Edits to a minibinder against Shewanella acyloxyacyl hydrolase

The target is acyloxyacyl hydrolase from Shewanella, possibly a single domain of it.

Target sequence: MLRNAIHFAITFILFTSLNVNATEKPSLSAGISTWGVLDAARLHSLVLNYEHHELSQLYGIKPTVIVMLGEQSHSYFAIGAAKYFEITPQLSFGIGFSSGYVNKTENLGYNLEFYSRAILNYELAKEQFMTLEVGHISNAGFSDKNPGSENVVLSYGWSF

Starting binder sequence: QSSIPPNMSGMTKEELMRQILKVIFEIIEVIVNSDDDDGGDGDEDRRRLAQLISELFELAFALLAKEMEQ

Co-folded model of the target and the binder:
Amino acid sequence: MLRNAIHFAITFILFTSLNVNATEKPSLSAGISTWGVLDAARLHSLVLNYEHHELSQLYGIKPTVIVMLGEQSHSYFAIGAAKYFEITPQLSFGIGFSSGYVNKTENLGYNLEFYSRAILNYELAKEQFMTLEVGHISNAGFSDKNPGSENVVLSYGWSF
Amino acid sequence: QSSIPPNMSGMTKEELMRQILKVIFEIIEVIVNSDDDDGGDGDEDRRRLAQLISELFELAFALLAKEMEQ
């Protein structure tokens, strides 16, 4: 009885410590983006995302750097910000806004791109998370019919 | 073309978050159901997805505004 109570107390303490939401901290994540999510001719990209720690003087936004490396040799580099709202200790909703540069103009018509995203962030373990994102890119190139202007991203990341 | 929910300034943070989660599940439903042959109009699903994403960002900005009041 006493041994079991001690094991329960240790387990409970460890469990509650592991339930800290890490969206406040710097993070690096990698994932896959699928553009044209409702179209038959979808395009896929590797997504690398760095978020800096929350800036309390700026309403808790996280400065953000995004790199996408995609099919058809396109690349995208952007900087911006993200903001998270805690739903539970393990689950947060976020939004992100970024402005960036694409290296290929044949489908885009213009190199400057604005990217907005909505984010679900789930803490898998201490300082490890997954995200599911839906995003929209606004520009003349991406507003044509191919590829689509919306994407879905599934990522895995680490906070530190 | 107003997709703005009425009276977002009068909603609590909890009401805003509940609506955000509802919209997220609607987005997932649109995406998951998009690979049937659409009854012949994929543009309708695309318009609905765009509208849902816009509503989601409007709700998120309202939530941010509530945090800024504190």

All structures and effects on binding described here are computer predictions, not laboratory measurements.

The first mutant, I24F, is predicted to outperform the starting design by a wide margin. In the binder's first helix, I24 touches target F93 and L120. Phenylalanine gives up F93 but spreads over A118, I119, L120, L132, E133 and V134 on the target's strands, while binder L21 and F25 also come to rest on L120. The broad ring probably covers this largely nonpolar surface better than isoleucine can. I24F is carried forward.

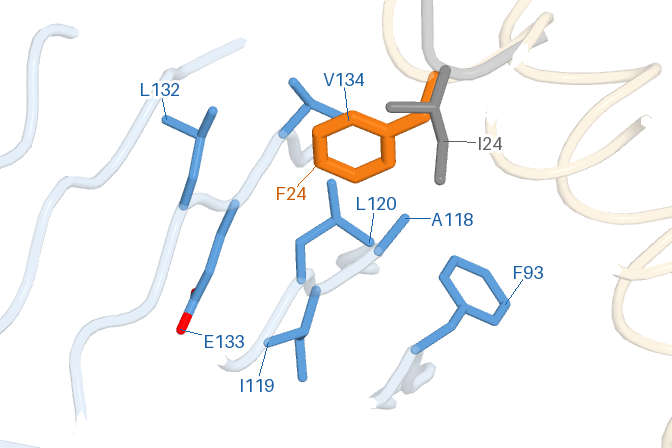
I24F among target F93, A118, L120, L132 and V134, with the old side chain gray, the new one orange and target residues blue. These views use one predicted model apiece and draw its polar contacts as dashes; the text follows the consensus of the predictions, so the two can differ.

With L56M and L64Y, both in the second helix, the binder is expected to associate with the target less readily than the best design so far. Methionine keeps leucine's contacts with target F93 and A118. Tyrosine keeps target K83 and F85 and adds Y59. These contacts do not explain the decline, and neither edit can be singled out.

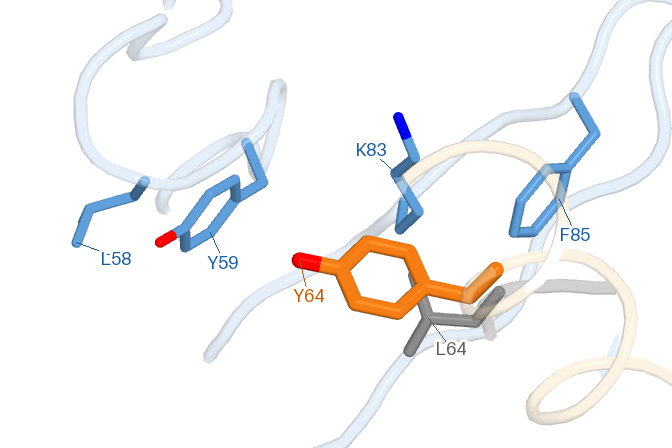
L64Y beside target Y59, K83 and F85.

The F57Q mutant has its predicted binding judged worse. In the second helix, F57 lies across target I95, F97, S116 and R117. Glutamine offers only a hydrogen bond to S116, and binder L56 and F61 lose their contacts with target F93 and F97. The polar bond apparently cannot repay the loss of nonpolar packing.

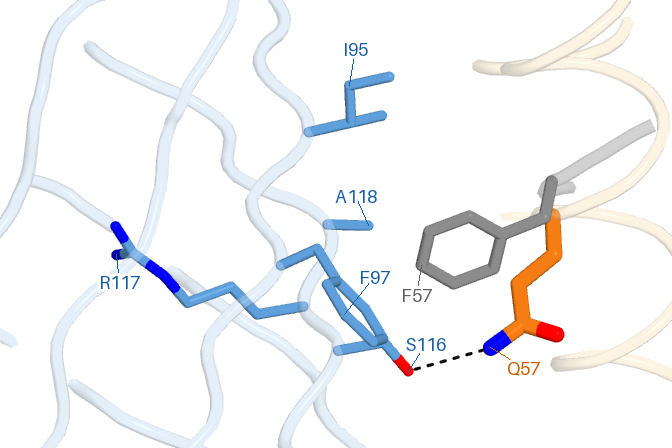
F57Q near target I95, F97, S116 and R117.

Combining I31M with F61L should put the binder behind the best design so far. In the first helix, methionine at 31 keeps target V37 but trades V152 for V134. In the second, F61 rests on target F97, whereas leucine finds no steady partner. Losing that aromatic pairing is a plausible cost, though either edit could be responsible.

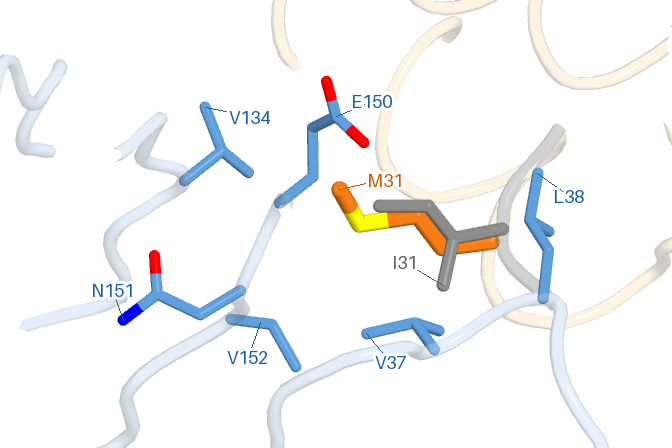
I31M among target V37, V134 and V152.

The F24Y, M68Y form is modelled to grip the target less tightly. Tyrosine at 24 stays on much of the same patch and forms hydrogen bonds to the backbone of target A118, L132 and E133. At 68, late in the second helix, tyrosine touches target Y59 just as methionine does. A buried hydroxyl must shed its water, which may cost more than the new bonds return, but the paired edits leave the cause open.

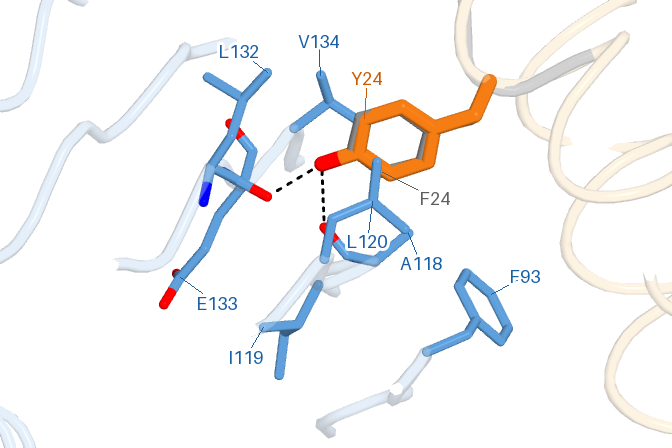
F24Y near target A118, L132, E133 and V134.

M17A together with A60V is predicted to underperform the best design so far by a large amount. In the first helix, M17 touches target E86 and I87, and alanine keeps only I87. In the second, valine at 60 meets target F93 and I95, as alanine does. Elsewhere contacts shift, with binder L56 leaving target A118 and binder F57 leaving S116. Valine may crowd a close fit, or the shorter residue 17 may weaken an anchor.

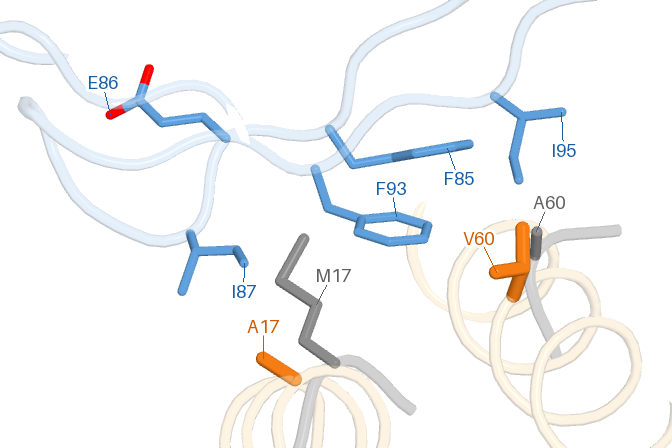
M17A and A60V with target F85, E86, I87, F93 and I95.

With I31V, the binder is expected to associate about as readily as the best design so far. Valine keeps isoleucine's contacts with target V37 and V152. Both side chains are branched and nonpolar, and isoleucine's extra carbon seems dispensable. I31 stays.

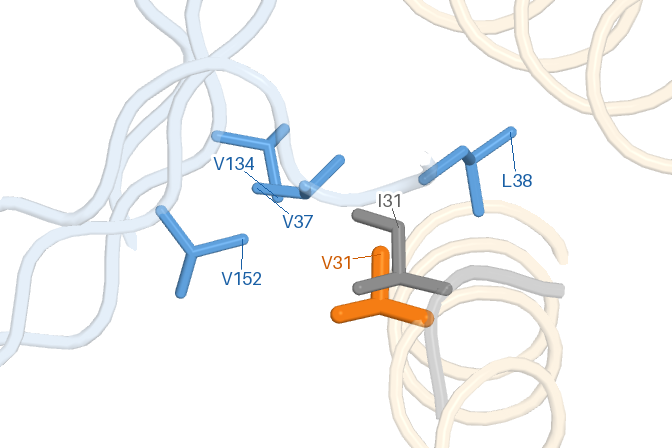
I31V beside target V37 and V152.

The M17K mutant has its predicted binding judged better. Methionine leans on target E86 and I87, while lysine keeps I87 and donates a hydrogen bond to the E86 backbone. Binder F24 also picks up target F93. Lysine probably suits this spot because its carbon chain can lie on a nonpolar neighbour while its amino group reaches a backbone carbonyl. M17K joins I24F in the best design so far.

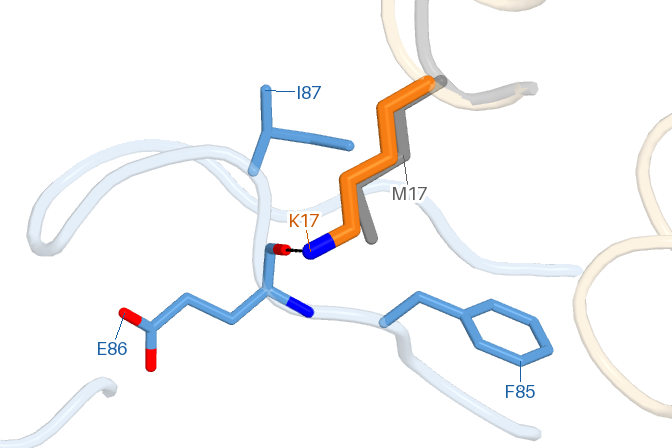
M17K beside target F85, E86 and I87.

R46K should come out level with the best design so far. From the second helix, either side chain lies against target L38 and forms a salt bridge with D39, both in a loop. A long, positively charged residue appears sufficient, and R46 is retained.

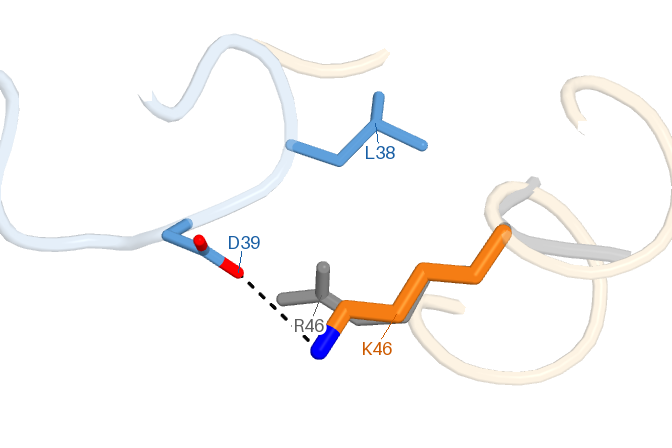
R46K with target L38 and D39.

The L49Q form is modelled to hold the target less tightly. L49, in the second helix, touches target L38 and E150, but glutamine keeps only L38. Its amide gains no hydrogen bond to the target, so it likely gives up nonpolar contact for nothing in return.

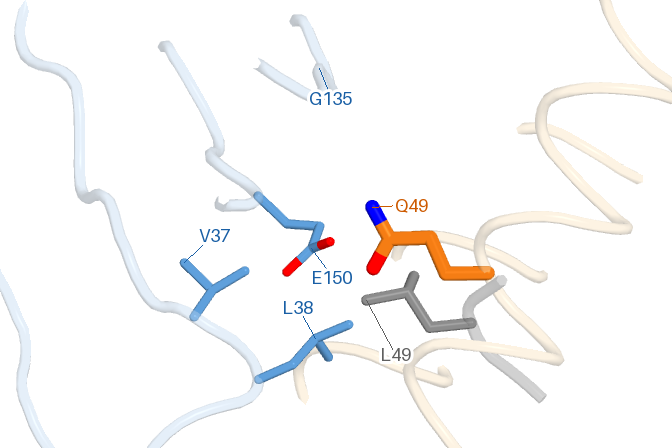
L49Q near target L38 and E150.

The reversion F24I is predicted to fall far short of the best design so far. Isoleucine retreats from the wide patch that includes target A118, L132 and V134 to just F93 and L120, and binder L21 and F25 lose L120. This mirrors the first mutant and suggests that the ring matters just as much with K17 present.

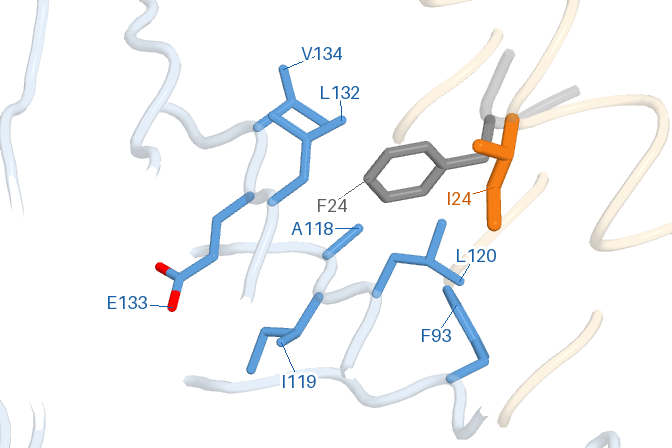
F24I among target F93, A118, L120, L132 and V134.

With I20Y and L63G, the binder is expected to associate far less readily. Beforehand, I20 in the first helix touches target F93, and L63 in the second touches target F85. The mutant cannot be placed reliably on the target, so its contacts are unknown. Tyrosine may be too bulky, and glycine removes a side chain and can loosen a helix, but both explanations are conjecture.

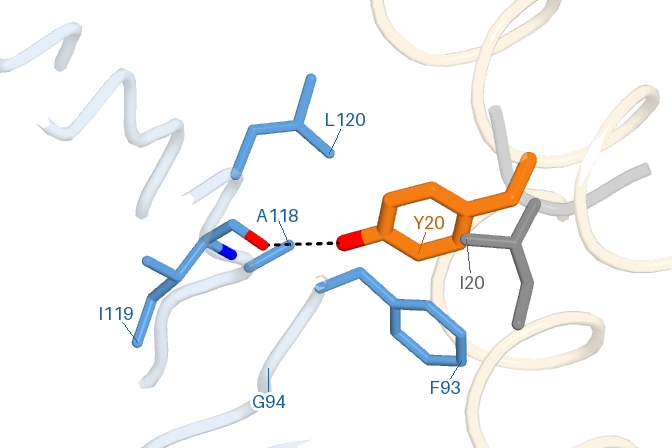
I20Y with target F93, A118 and L120.

The L21R, L49V mutant has its predicted binding judged about equivalent. L21 rests on target L91 and L120, whereas arginine only grazes I87. Valine at 49 keeps target L38 and loses E150. Meanwhile, binder R46 exchanges its salt bridge with target D39 for contact with E150 and hydrogen bonds to the backbone of P147 and G148. These gains may offset the lost packing. Neither edit is kept.

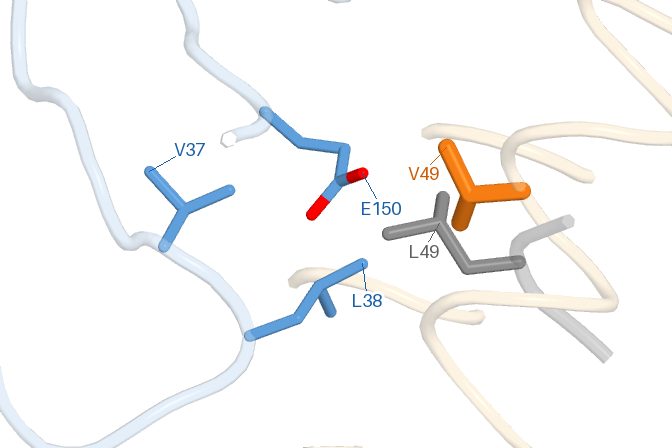
L49V near target V37, L38 and E150.

A60G should finish roughly even with the best design so far. Alanine sits against target F93 and I95, while glycine merely brushes these and F85. The methyl group seems to contribute little, which is compatible with the idea that this position has little room to fill. A60 remains.

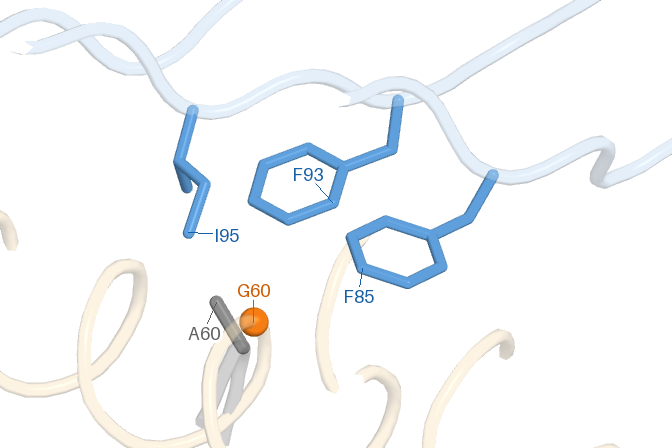
A60G facing target F85, F93 and I95.

The I20A, L49F form is modelled to grip the target more tightly. Alanine at 20 still reaches target F93. Phenylalanine at 49 keeps leucine's contacts with target L38 and E150 and adds G135, where the absence of a side chain may leave room for a ring. Binder A60 gains target F85, although binder F24 loses F93 and binder L56 loses A118. Neither edit is tried alone, so the credit belongs to the pair, and both are carried forward.

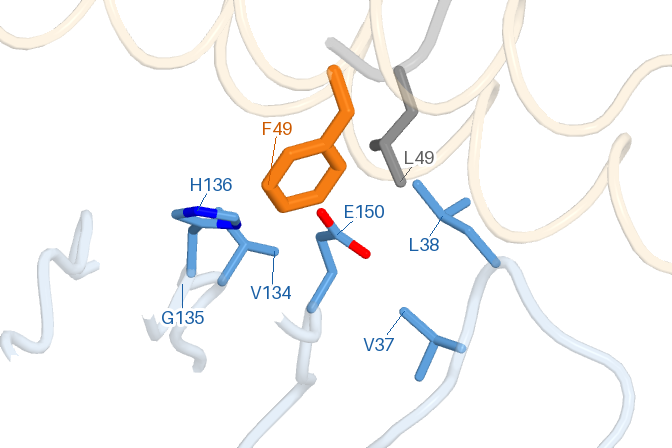
L49F among target L38, G135 and E150.

D45N is predicted to perform like the best design so far. In the second helix, aspartate and asparagine alike only skim target L38. The charge apparently matters little at this fringe of the interface, and D45 stays.

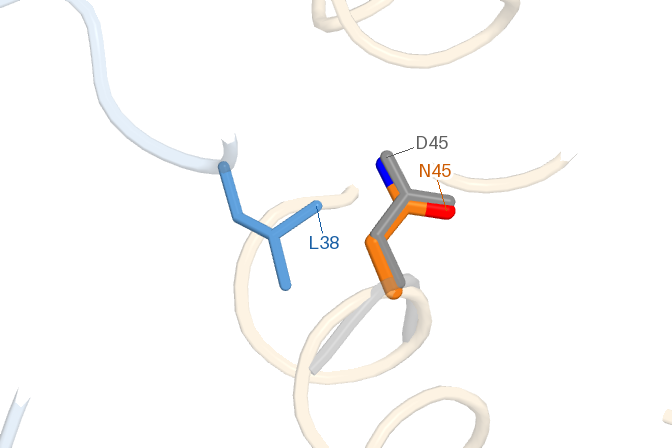
D45N beside target L38.

The best design overall carries M17K, I20A, I24F and L49F. It is predicted to bind far better than the starting design, and its interface is modelled with confidence.

Final binder sequence: QSSIPPNMSGMTKEELKRQALKVFFEIIEVIVNSDDDDGGDGDEDRRRFAQLISELFELAFALLAKEMEQ

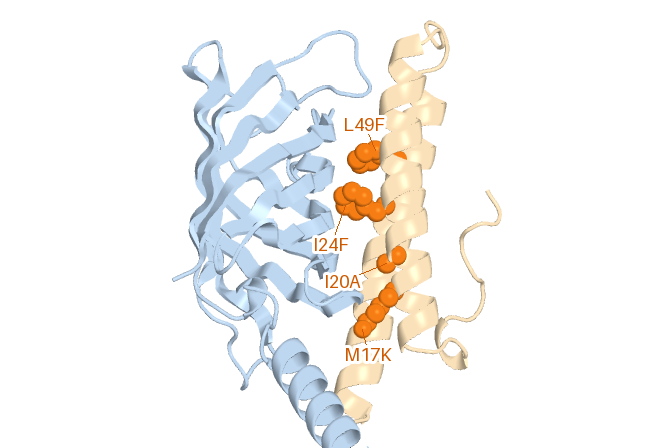
The whole final complex, with the target pale blue, the binder pale orange and the side chains that differ from the start as orange spheres.

Against this target, the predictions favor two helices that lay nonpolar side chains across its strands. The clearest preference is for phenylalanine at binder position 24, covering target A118, L120, L132 and V134. Phenylalanine is also favored over glutamine at binder 57, against target I95 and S116, and at 49 it is favored over leucine when paired with alanine at 20. Binder 31 accepts isoleucine or valine against target V37 and V152, and binder 60 accepts alanine or glycine facing target F93 and I95.

Around this core, the predictions favor lysine at binder 17, reaching the backbone of target E86, and accept arginine or lysine at 46, opposite target D39. The final model also has salt bridges from binder D35 to target R42 and from binder E67 to target K83, though no edit probes them.

The predictions argue against isoleucine at binder 24 and glutamine at 49 or 57. They also disfavor the pairs I20Y with L63G and M17A with A60V strongly, and L56M with L64Y, I31M with F61L and F24Y with M68Y less so, without showing which edit in each pair is at fault.